# Fitting a minibinder to TusB

A phenylalanine one place from the end of the chain marks this site on sulfurtransferase complex subunit TusB, from Gammaproteobacteria. It lies on a strand, with a largely hydrophobic helix face and several positively charged side chains nearby.

Target sequence: MTGRVHVLSKAPDHPRHQRCLTMLGPGDTLVLTATALKRLAHREPLDGVQAGRILALTEAPENLTLPPGCTAITHAAFVEQVLTAHQPVFW

Starting 88-residue minibinder: MSLEELLEEGGRYRRVFRFIMRLMENDEQQERQNRLIARQQREVRKKYGKEEAIRIFYRLFVRLQEKHPDEIPDEAEMERAFEEVLNA

This is the structural model for those sequences.
Amino acid sequence: MTGRVHVLSKAPDHPRHQRCLTMLGPGDTLVLTATALKRLAHREPLDGVQAGRILALTEAPENLTLPPGCTAITHAAFVEQVLTAHQPVFW
Amino acid sequence: MSLEELLEEGGRYRRVFRFIMRLMENDEQQERQNRLIARQQREVRKKYGKEEAIRIFYRLFVRLQEKHPDEIPDEAEMERAFEEVLNA
């Protein structure tokens, strides 16, 4: 089963941030970009995130502390994910 | 040439990346843009297959970034670019 790639740029306090999370399914990929990366500083950043894969968009993964279950993705790999996705969804 | 090789050659992935990030800035029309892109993707995947659809969307996003370097294209501009890429 091929899923969607959800690209989320809004900070955790933006209404579309939470709306994106409610639309995730186990076959989907979530890509945290821009100010959405602020979620990773929360106490339990992946709590309630039901995507089967969670990616943090960064060129400098050594500068992030990623929780278990979240991996970094470069800009080039991100473009490939969007272009090869069954359906990209932009938030 | 593989998608990875195509994206690395000449830095073209950077144009696609910039276009994607610009789409992310559009709060007002974002759901309309999502529906438009989904329809365009389904159409080309059905007609040309998955691999060719990926190459078509690569070209579309490059084209849109080239035509609209500083602004978010509206739906009509996205449809026009789509037709241009398909007819090229």

All structures and effects on binding described here are computed, with no measurement behind them. Each variant is made from the best design so far, the incumbent, and compared with it. Target residues are marked as TusB's; all others belong to the binder.

## Helices 2 and 4

What happens with serine in place of Phe17 and glycine in place of Asn26?

Prediction: The modelled interface deteriorates sharply. Phe17, on helix 2, rests against TusB's Leu57, His75, Phe78 and Val79. Serine hydrogen-bonds to the histidine but loses the leucine and valine, probably a poor trade for a buried ring. Loop position 26 makes no lasting contact either way.

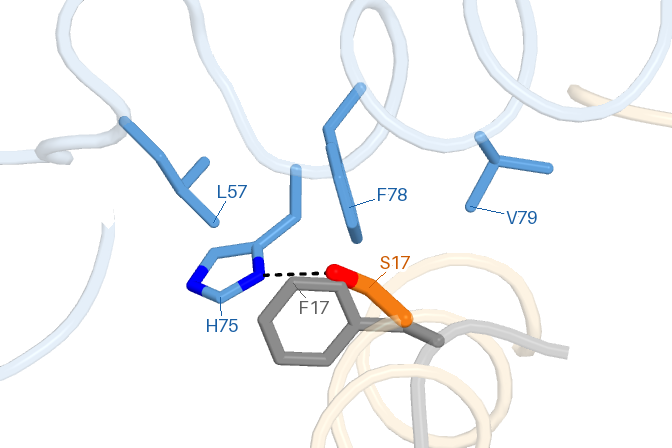
Serine (orange) in place of Phe17 (gray), with TusB's Leu57, His75, Phe78 and Val79 in blue. These views use one predicted model apiece and draw its polar contacts as dashes; the text counts only contacts that most of the models share.

What about leucine in place of Phe57 and histidine in place of Phe61?

Prediction: Predicted affinity decreases greatly. Both helix 4 positions keep their contacts, 57 grazing TusB's Leu83 and 61 leaning on it. The contacts explain little, though polar histidine may suit that leucine poorly.

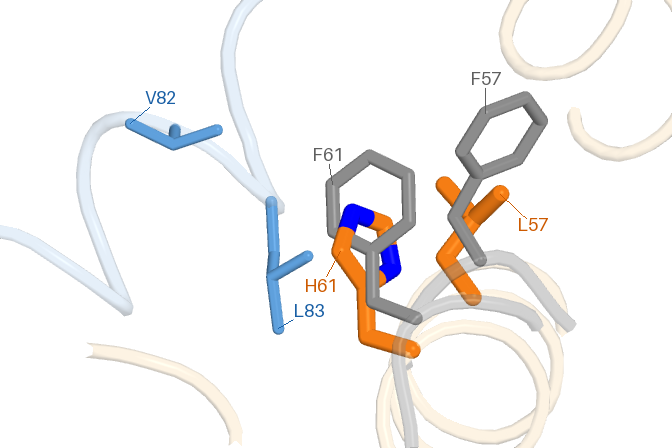
Histidine in place of Phe61 and leucine in place of Phe57, near TusB's Val82 and Leu83.

How does glutamine in place of Phe17 fare alongside leucine in place of Phe57?

Prediction: The pair is predicted to destabilize the complex severely. Position 57 now meets TusB's Leu83 more fully, but glutamine, like serine, loses TusB's Leu57 and Val79. That patch seems to need a large nonpolar side chain.

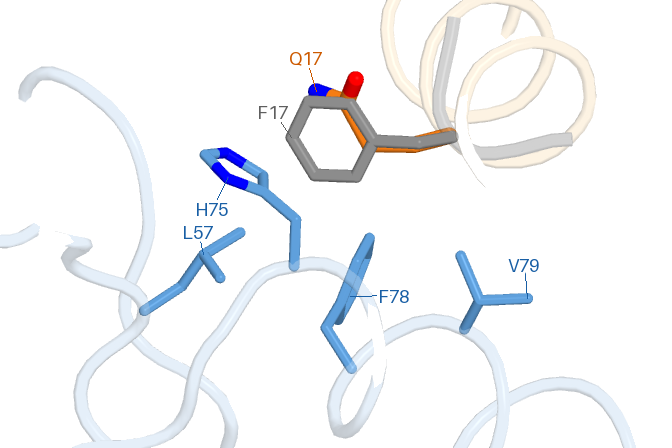
Glutamine in place of Phe17, with TusB's Leu57, His75, Phe78 and Val79.

## The rim and the hydrophobic centre

What follows from phenylalanine in place of Glu8 and arginine in place of Gln41?

Prediction: Predicted affinity holds about level, and the incumbent stays. On helix 3, Gln41 hydrogen-bonds to the backbone of TusB's Ala85; the longer arginine also reaches that of TusB's Leu83 and His86. Meanwhile, position 8 loses a faint contact with TusB's Ala76, and the salt bridge to TusB's Arg16 passes from Glu31 to Asp27.

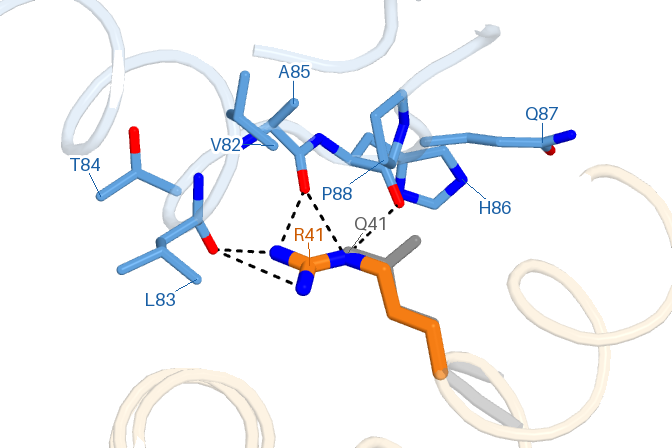
Arginine in place of Gln41, beside TusB's Val82 through Pro88.

What do leucine in place of Ile20 and methionine in place of Phe57 do?

Prediction: The modelled interface fares much the same, and neither is kept. Leucine covers TusB's Phe78, Val82 and Phe90 just as isoleucine does, while position 57 still only brushes TusB's Leu83. Similar hydrophobic bulk apparently suffices.

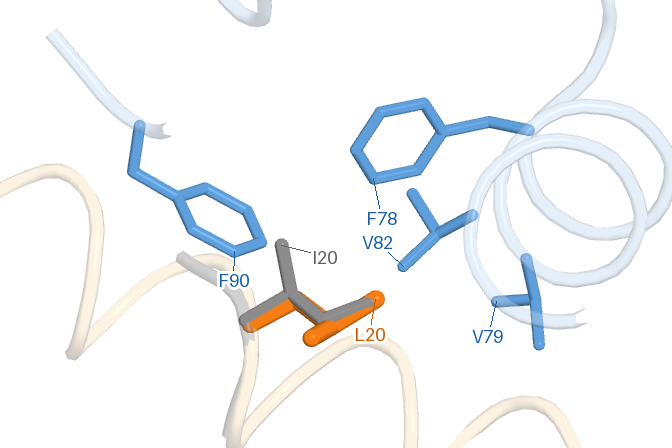
Leucine in place of Ile20, among TusB's Phe78, Val79, Val82 and Phe90.

And tryptophan in place of Asp27, with serine in place of Ile54?

Prediction: These are predicted to diminish binding drastically. In the incumbent, loop residue Asp27 forms a salt bridge with TusB's Lys10, and Ile54 lies against TusB's Leu83 and Thr84. The variant cannot be placed reliably, but losing both charge and hydrophobic bulk is a plausible cause.

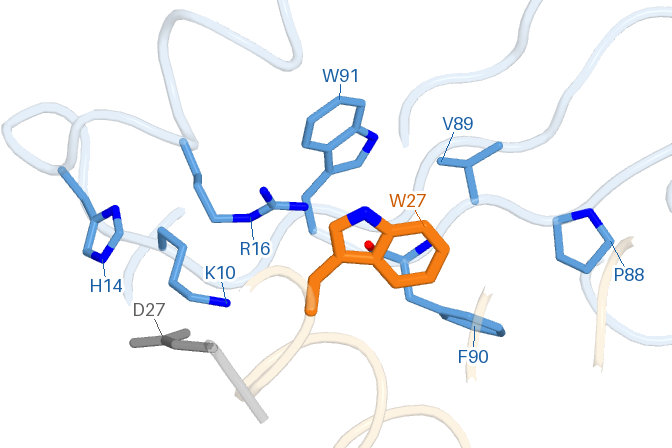
Tryptophan in place of Asp27, overlaid on the incumbent's pose near TusB's Lys10, Arg16 and Trp91.

What comes of isoleucine in place of both Leu7 and Met21?

Prediction: Predicted affinity decreases steeply. Position 7, on helix 1, keeps TusB's Glu80 but loses its Val79, and position 21 lets go of TusB's Phe78. Isoleucine is hydrophobic too, but branches near the backbone and may lack the shape or reach needed.

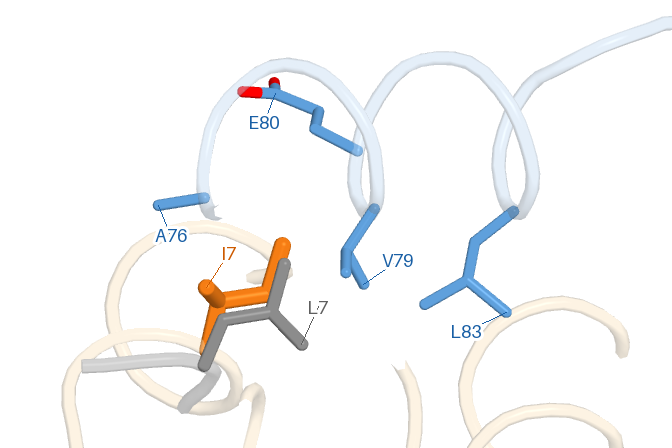
Isoleucine in place of Leu7, facing TusB's Ala76, Val79, Glu80 and Leu83.

How does the complex respond to serine in place of Tyr13 and phenylalanine in place of Leu23?

Prediction: The modelled interface deteriorates badly. Tyr13 covers TusB's His75 and Ala76, whereas serine offers only a hydrogen bond to the histidine, and Phe17 slips off TusB's Val79. Position 23 still meets TusB's Phe90, so the missing tyrosine ring is the likelier cause.

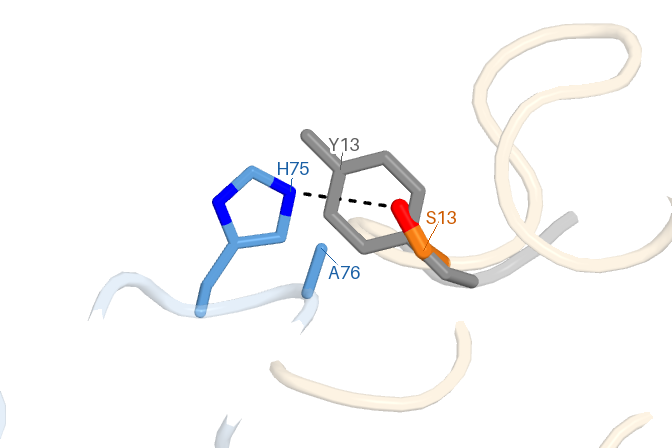
Serine in place of Tyr13, beside TusB's His75 and Ala76.

What about glycine in place of Val16 and threonine in place of Ile54?

Prediction: This variant is predicted to destabilize the complex greatly, and its position is uncertain. Val16 normally touches TusB's Val79, and Ile54 touches TusB's Leu83 and Thr84. Both replacements remove nonpolar surface, and glycine may also loosen helix 2.

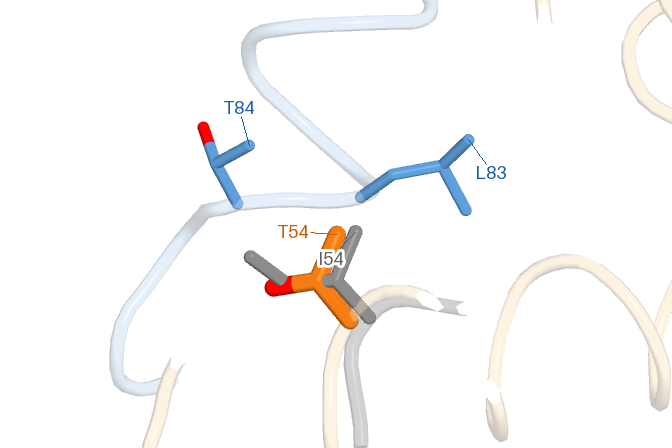
Threonine in place of Ile54, near TusB's Leu83 and Thr84.

## Helix 1 and the polar flank

What results from phenylalanine in place of Glu4 and arginine in place of Gln41?

Prediction: Predicted affinity increases, and this variant becomes the incumbent. Glu4 has no stable partner, but the new ring lies across TusB's Ala76, Ala77 and Glu80. Arginine again bonds to the backbone of TusB's Leu83, Ala85 and His86. Its earlier pairing brings no gain, which points toward Phe4, although neither replacement is tested alone.

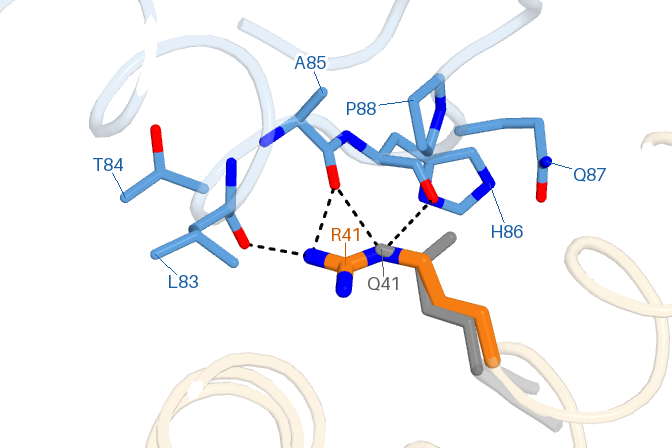
Arginine in place of Gln41, alongside TusB's Leu83 through Pro88.

How do glutamine in place of Glu31 and arginine in place of Phe61 fare?

Prediction: They are predicted to diminish binding severely, leaving no dependable arrangement. The incumbent's Glu31 pairs with TusB's Arg19, a salt bridge that neutral glutamine cannot make. Arginine would also bring a charge to where Phe61 meets TusB's nonpolar Leu83.

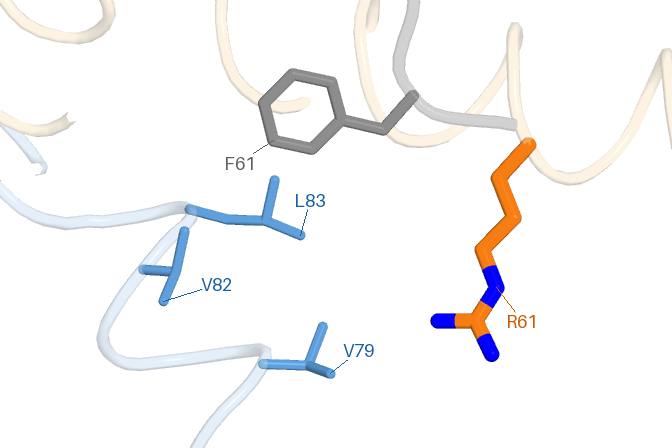
Arginine in place of Phe61, overlaid on the incumbent's pose by TusB's Val79, Val82 and Leu83.

What happens with aspartate in place of Gln30 and alanine in place of Arg45?

Prediction: Predicted affinity decreases sharply. Gln30 hydrogen-bonds to TusB's Arg16 and nestles against its Phe90 and Trp91, while Arg45 holds the backbone of TusB's His86. Neither replacement keeps a steady contact, probably for lack of reach, and Phe4 loses its contacts too.

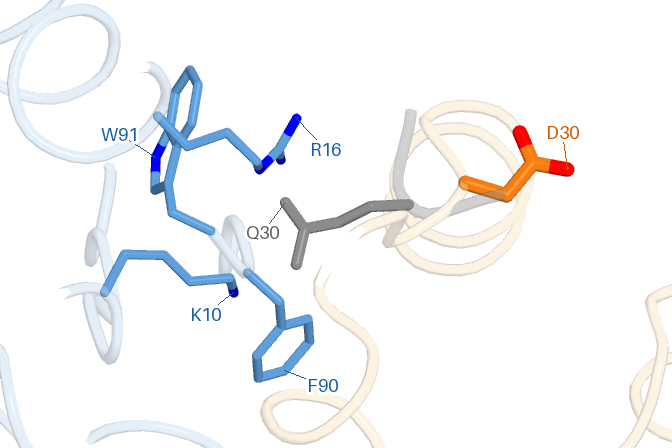
Aspartate in place of Gln30, with TusB's Lys10, Arg16, Phe90 and Trp91.

## Along helices 2 and 3

What follows from histidine in place of Phe17 and tyrosine in place of Met24?

Prediction: The modelled interface deteriorates drastically, and no trustworthy placement emerges. Histidine makes position 17 more polar again. Met24 fits among TusB's Val7, Leu8, Ser9, Phe90 and Trp91, where a rigid tyrosine may be too bulky.

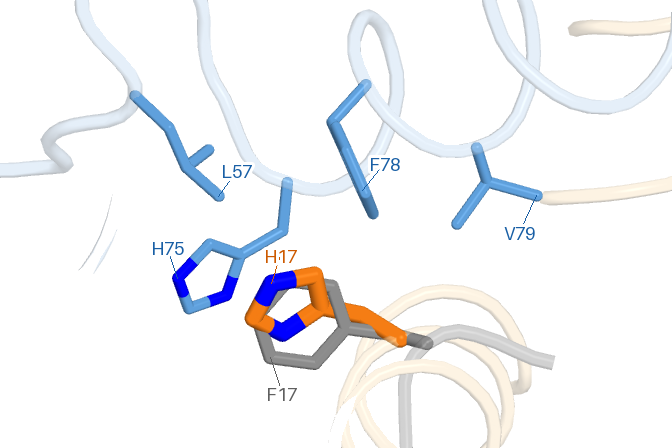
Histidine in place of Phe17, near TusB's Leu57, His75, Phe78 and Val79.

And leucine in place of Met24, with aspartate in place of Glu31?

Prediction: The pair is predicted to stabilize the complex, and both are carried forward. Leucine gives up TusB's Leu8 and Trp91 but retains its Val7, Ser9 and Phe90, adding a backbone hydrogen bond to that serine. Asp31 forms salt bridges with TusB's Arg16 and Arg19, where glutamate engages only the latter. Either change could supply the gain.

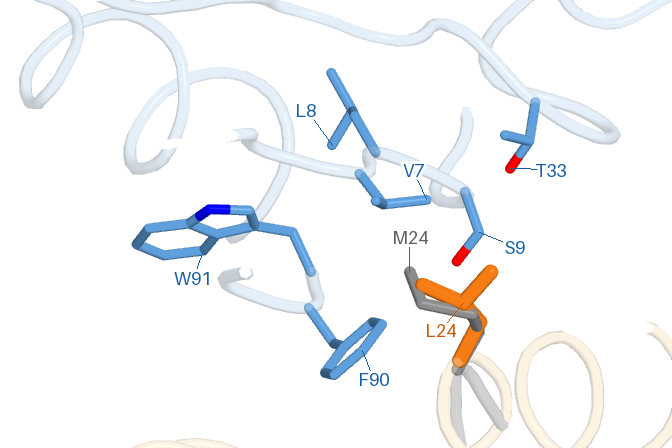
Leucine in place of Met24, among TusB's Val7, Leu8, Ser9, Phe90 and Trp91.

What does tyrosine in place of both Phe17 and Phe61 do?

Prediction: Predicted affinity decreases greatly, and the new contacts are unresolved. Phe17 sits in a mostly nonpolar patch, and Phe61 now skims TusB's Val82 and Leu83. Each ring gains just a hydroxyl, which may be costly to bury.

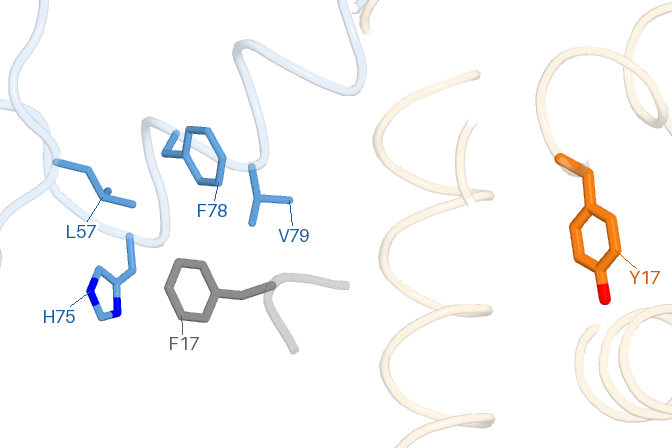
Tyrosine in place of Phe17, overlaid on the incumbent's pose with TusB's Leu57, His75, Phe78 and Val79.

What about glutamine in place of Tyr13 and valine in place of Arg41?

Prediction: Together they are predicted to diminish binding steeply. No clear pose remains to inspect, but glutamine lacks the ring that covers TusB's His75, Ala76 and Val79, and valine's side chain cannot reproduce arginine's hydrogen bonds.

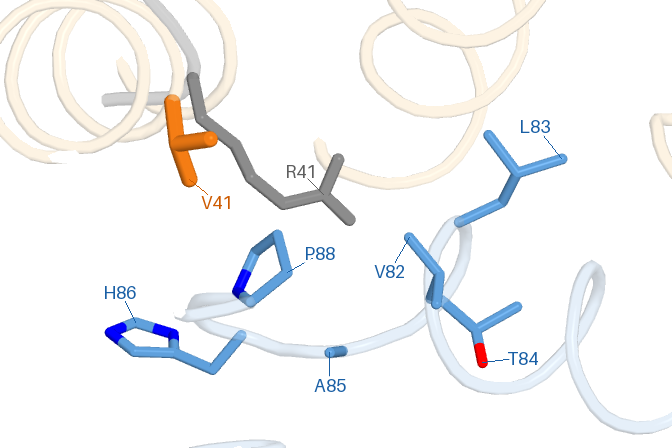
Valine in place of Arg41, overlaid on the incumbent's pose near TusB's Leu83, Ala85, His86 and Pro88.

What comes of phenylalanine in place of Met21 and leucine in place of Ala38?

Prediction: The modelled interface deteriorates severely, with no settled geometry. In the incumbent, Met21 lightly touches TusB's Thr33, Leu57 and Phe78, and Ala38 grazes TusB's Gln87. Such slight contacts explain little, though larger side chains may crowd the surface.

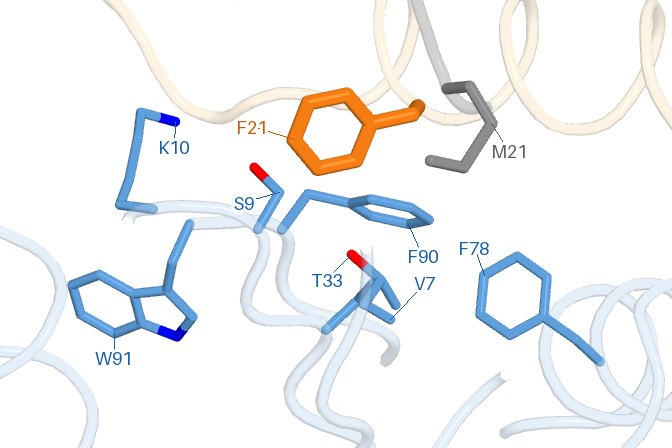
Phenylalanine in place of Met21, with TusB's Val7, Thr33, Phe78 and Phe90.

How do valine in place of Gln30 and alanine in place of Phe61 fare?

Prediction: Predicted affinity decreases. Valine keeps TusB's Phe90 but loses its Trp91 and the hydrogen bond to its Arg16. Alanine falls out of contact with the target and may also weaken the binder's own packing.

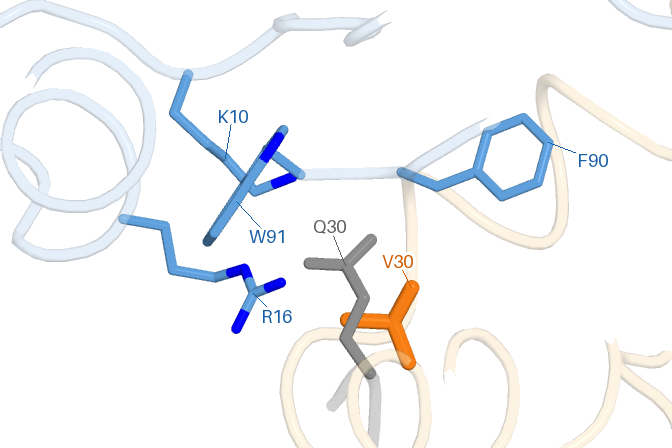
Valine in place of Gln30, beside TusB's Lys10, Arg16, Phe90 and Trp91.

What results from phenylalanine in place of both Asn34 and Arg45?

Prediction: This is predicted to destabilize the complex greatly, leaving its arrangement in doubt. Asn34 hydrogen-bonds to the backbone of TusB's Phe90, and Arg45 to that of TusB's His86. Phenylalanine rings can make neither bond, a likely reason for the loss.

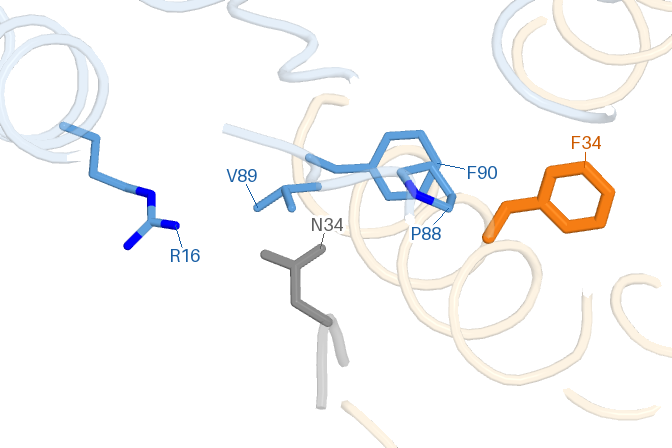
Phenylalanine in place of Asn34, overlaid on the incumbent's pose near TusB's Arg16, Pro88, Val89 and Phe90.

## The whole interface

The best design has phenylalanine in place of Glu4, leucine in place of Met24, aspartate in place of Glu31 and arginine in place of Gln41. Its modelled interface improves greatly on that of the starting design.

Final sequence: MSLFELLEEGGRYRRVFRFIMRLLENDEQQDRQNRLIARQRREVRKKYGKEEAIRIFYRLFVRLQEKHPDEIPDEAEMERAFEEVLNA

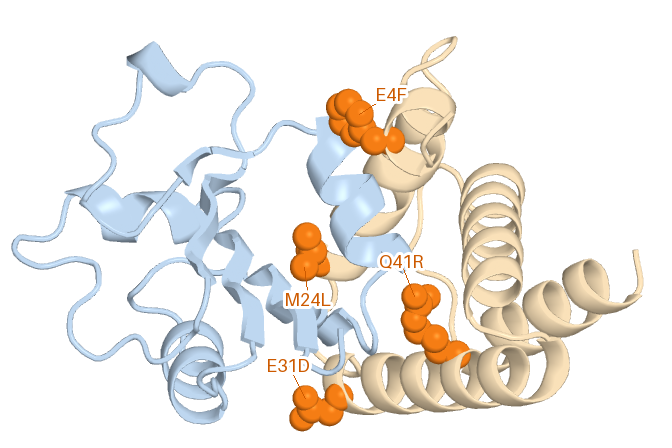
The final complex, with TusB pale blue, the binder pale orange and side chains that differ from the start as orange spheres.

The predictions favor a close-fitting hydrophobic cover over TusB's helix from His75 to Thr84 and its Phe90. This comes from aromatic rings at binder positions 4, 13, 17 and 58 and aliphatic side chains at 7, 16, 20, 24 and 54. Around it, they favor aspartate at 31 facing TusB's Arg16 and Arg19, glutamine at 30, and side chains that hydrogen-bond to the target's backbone: Asn34, Arg41 and Arg45.

Because the replacements come in pairs, individual roles remain inferences. Still, the predictions argue against smaller or more polar residues at 13, 16, 17, 54 and 61, aromatic bulk at 21 and 24, and removing the salt bridges and hydrogen bonds along helix 3.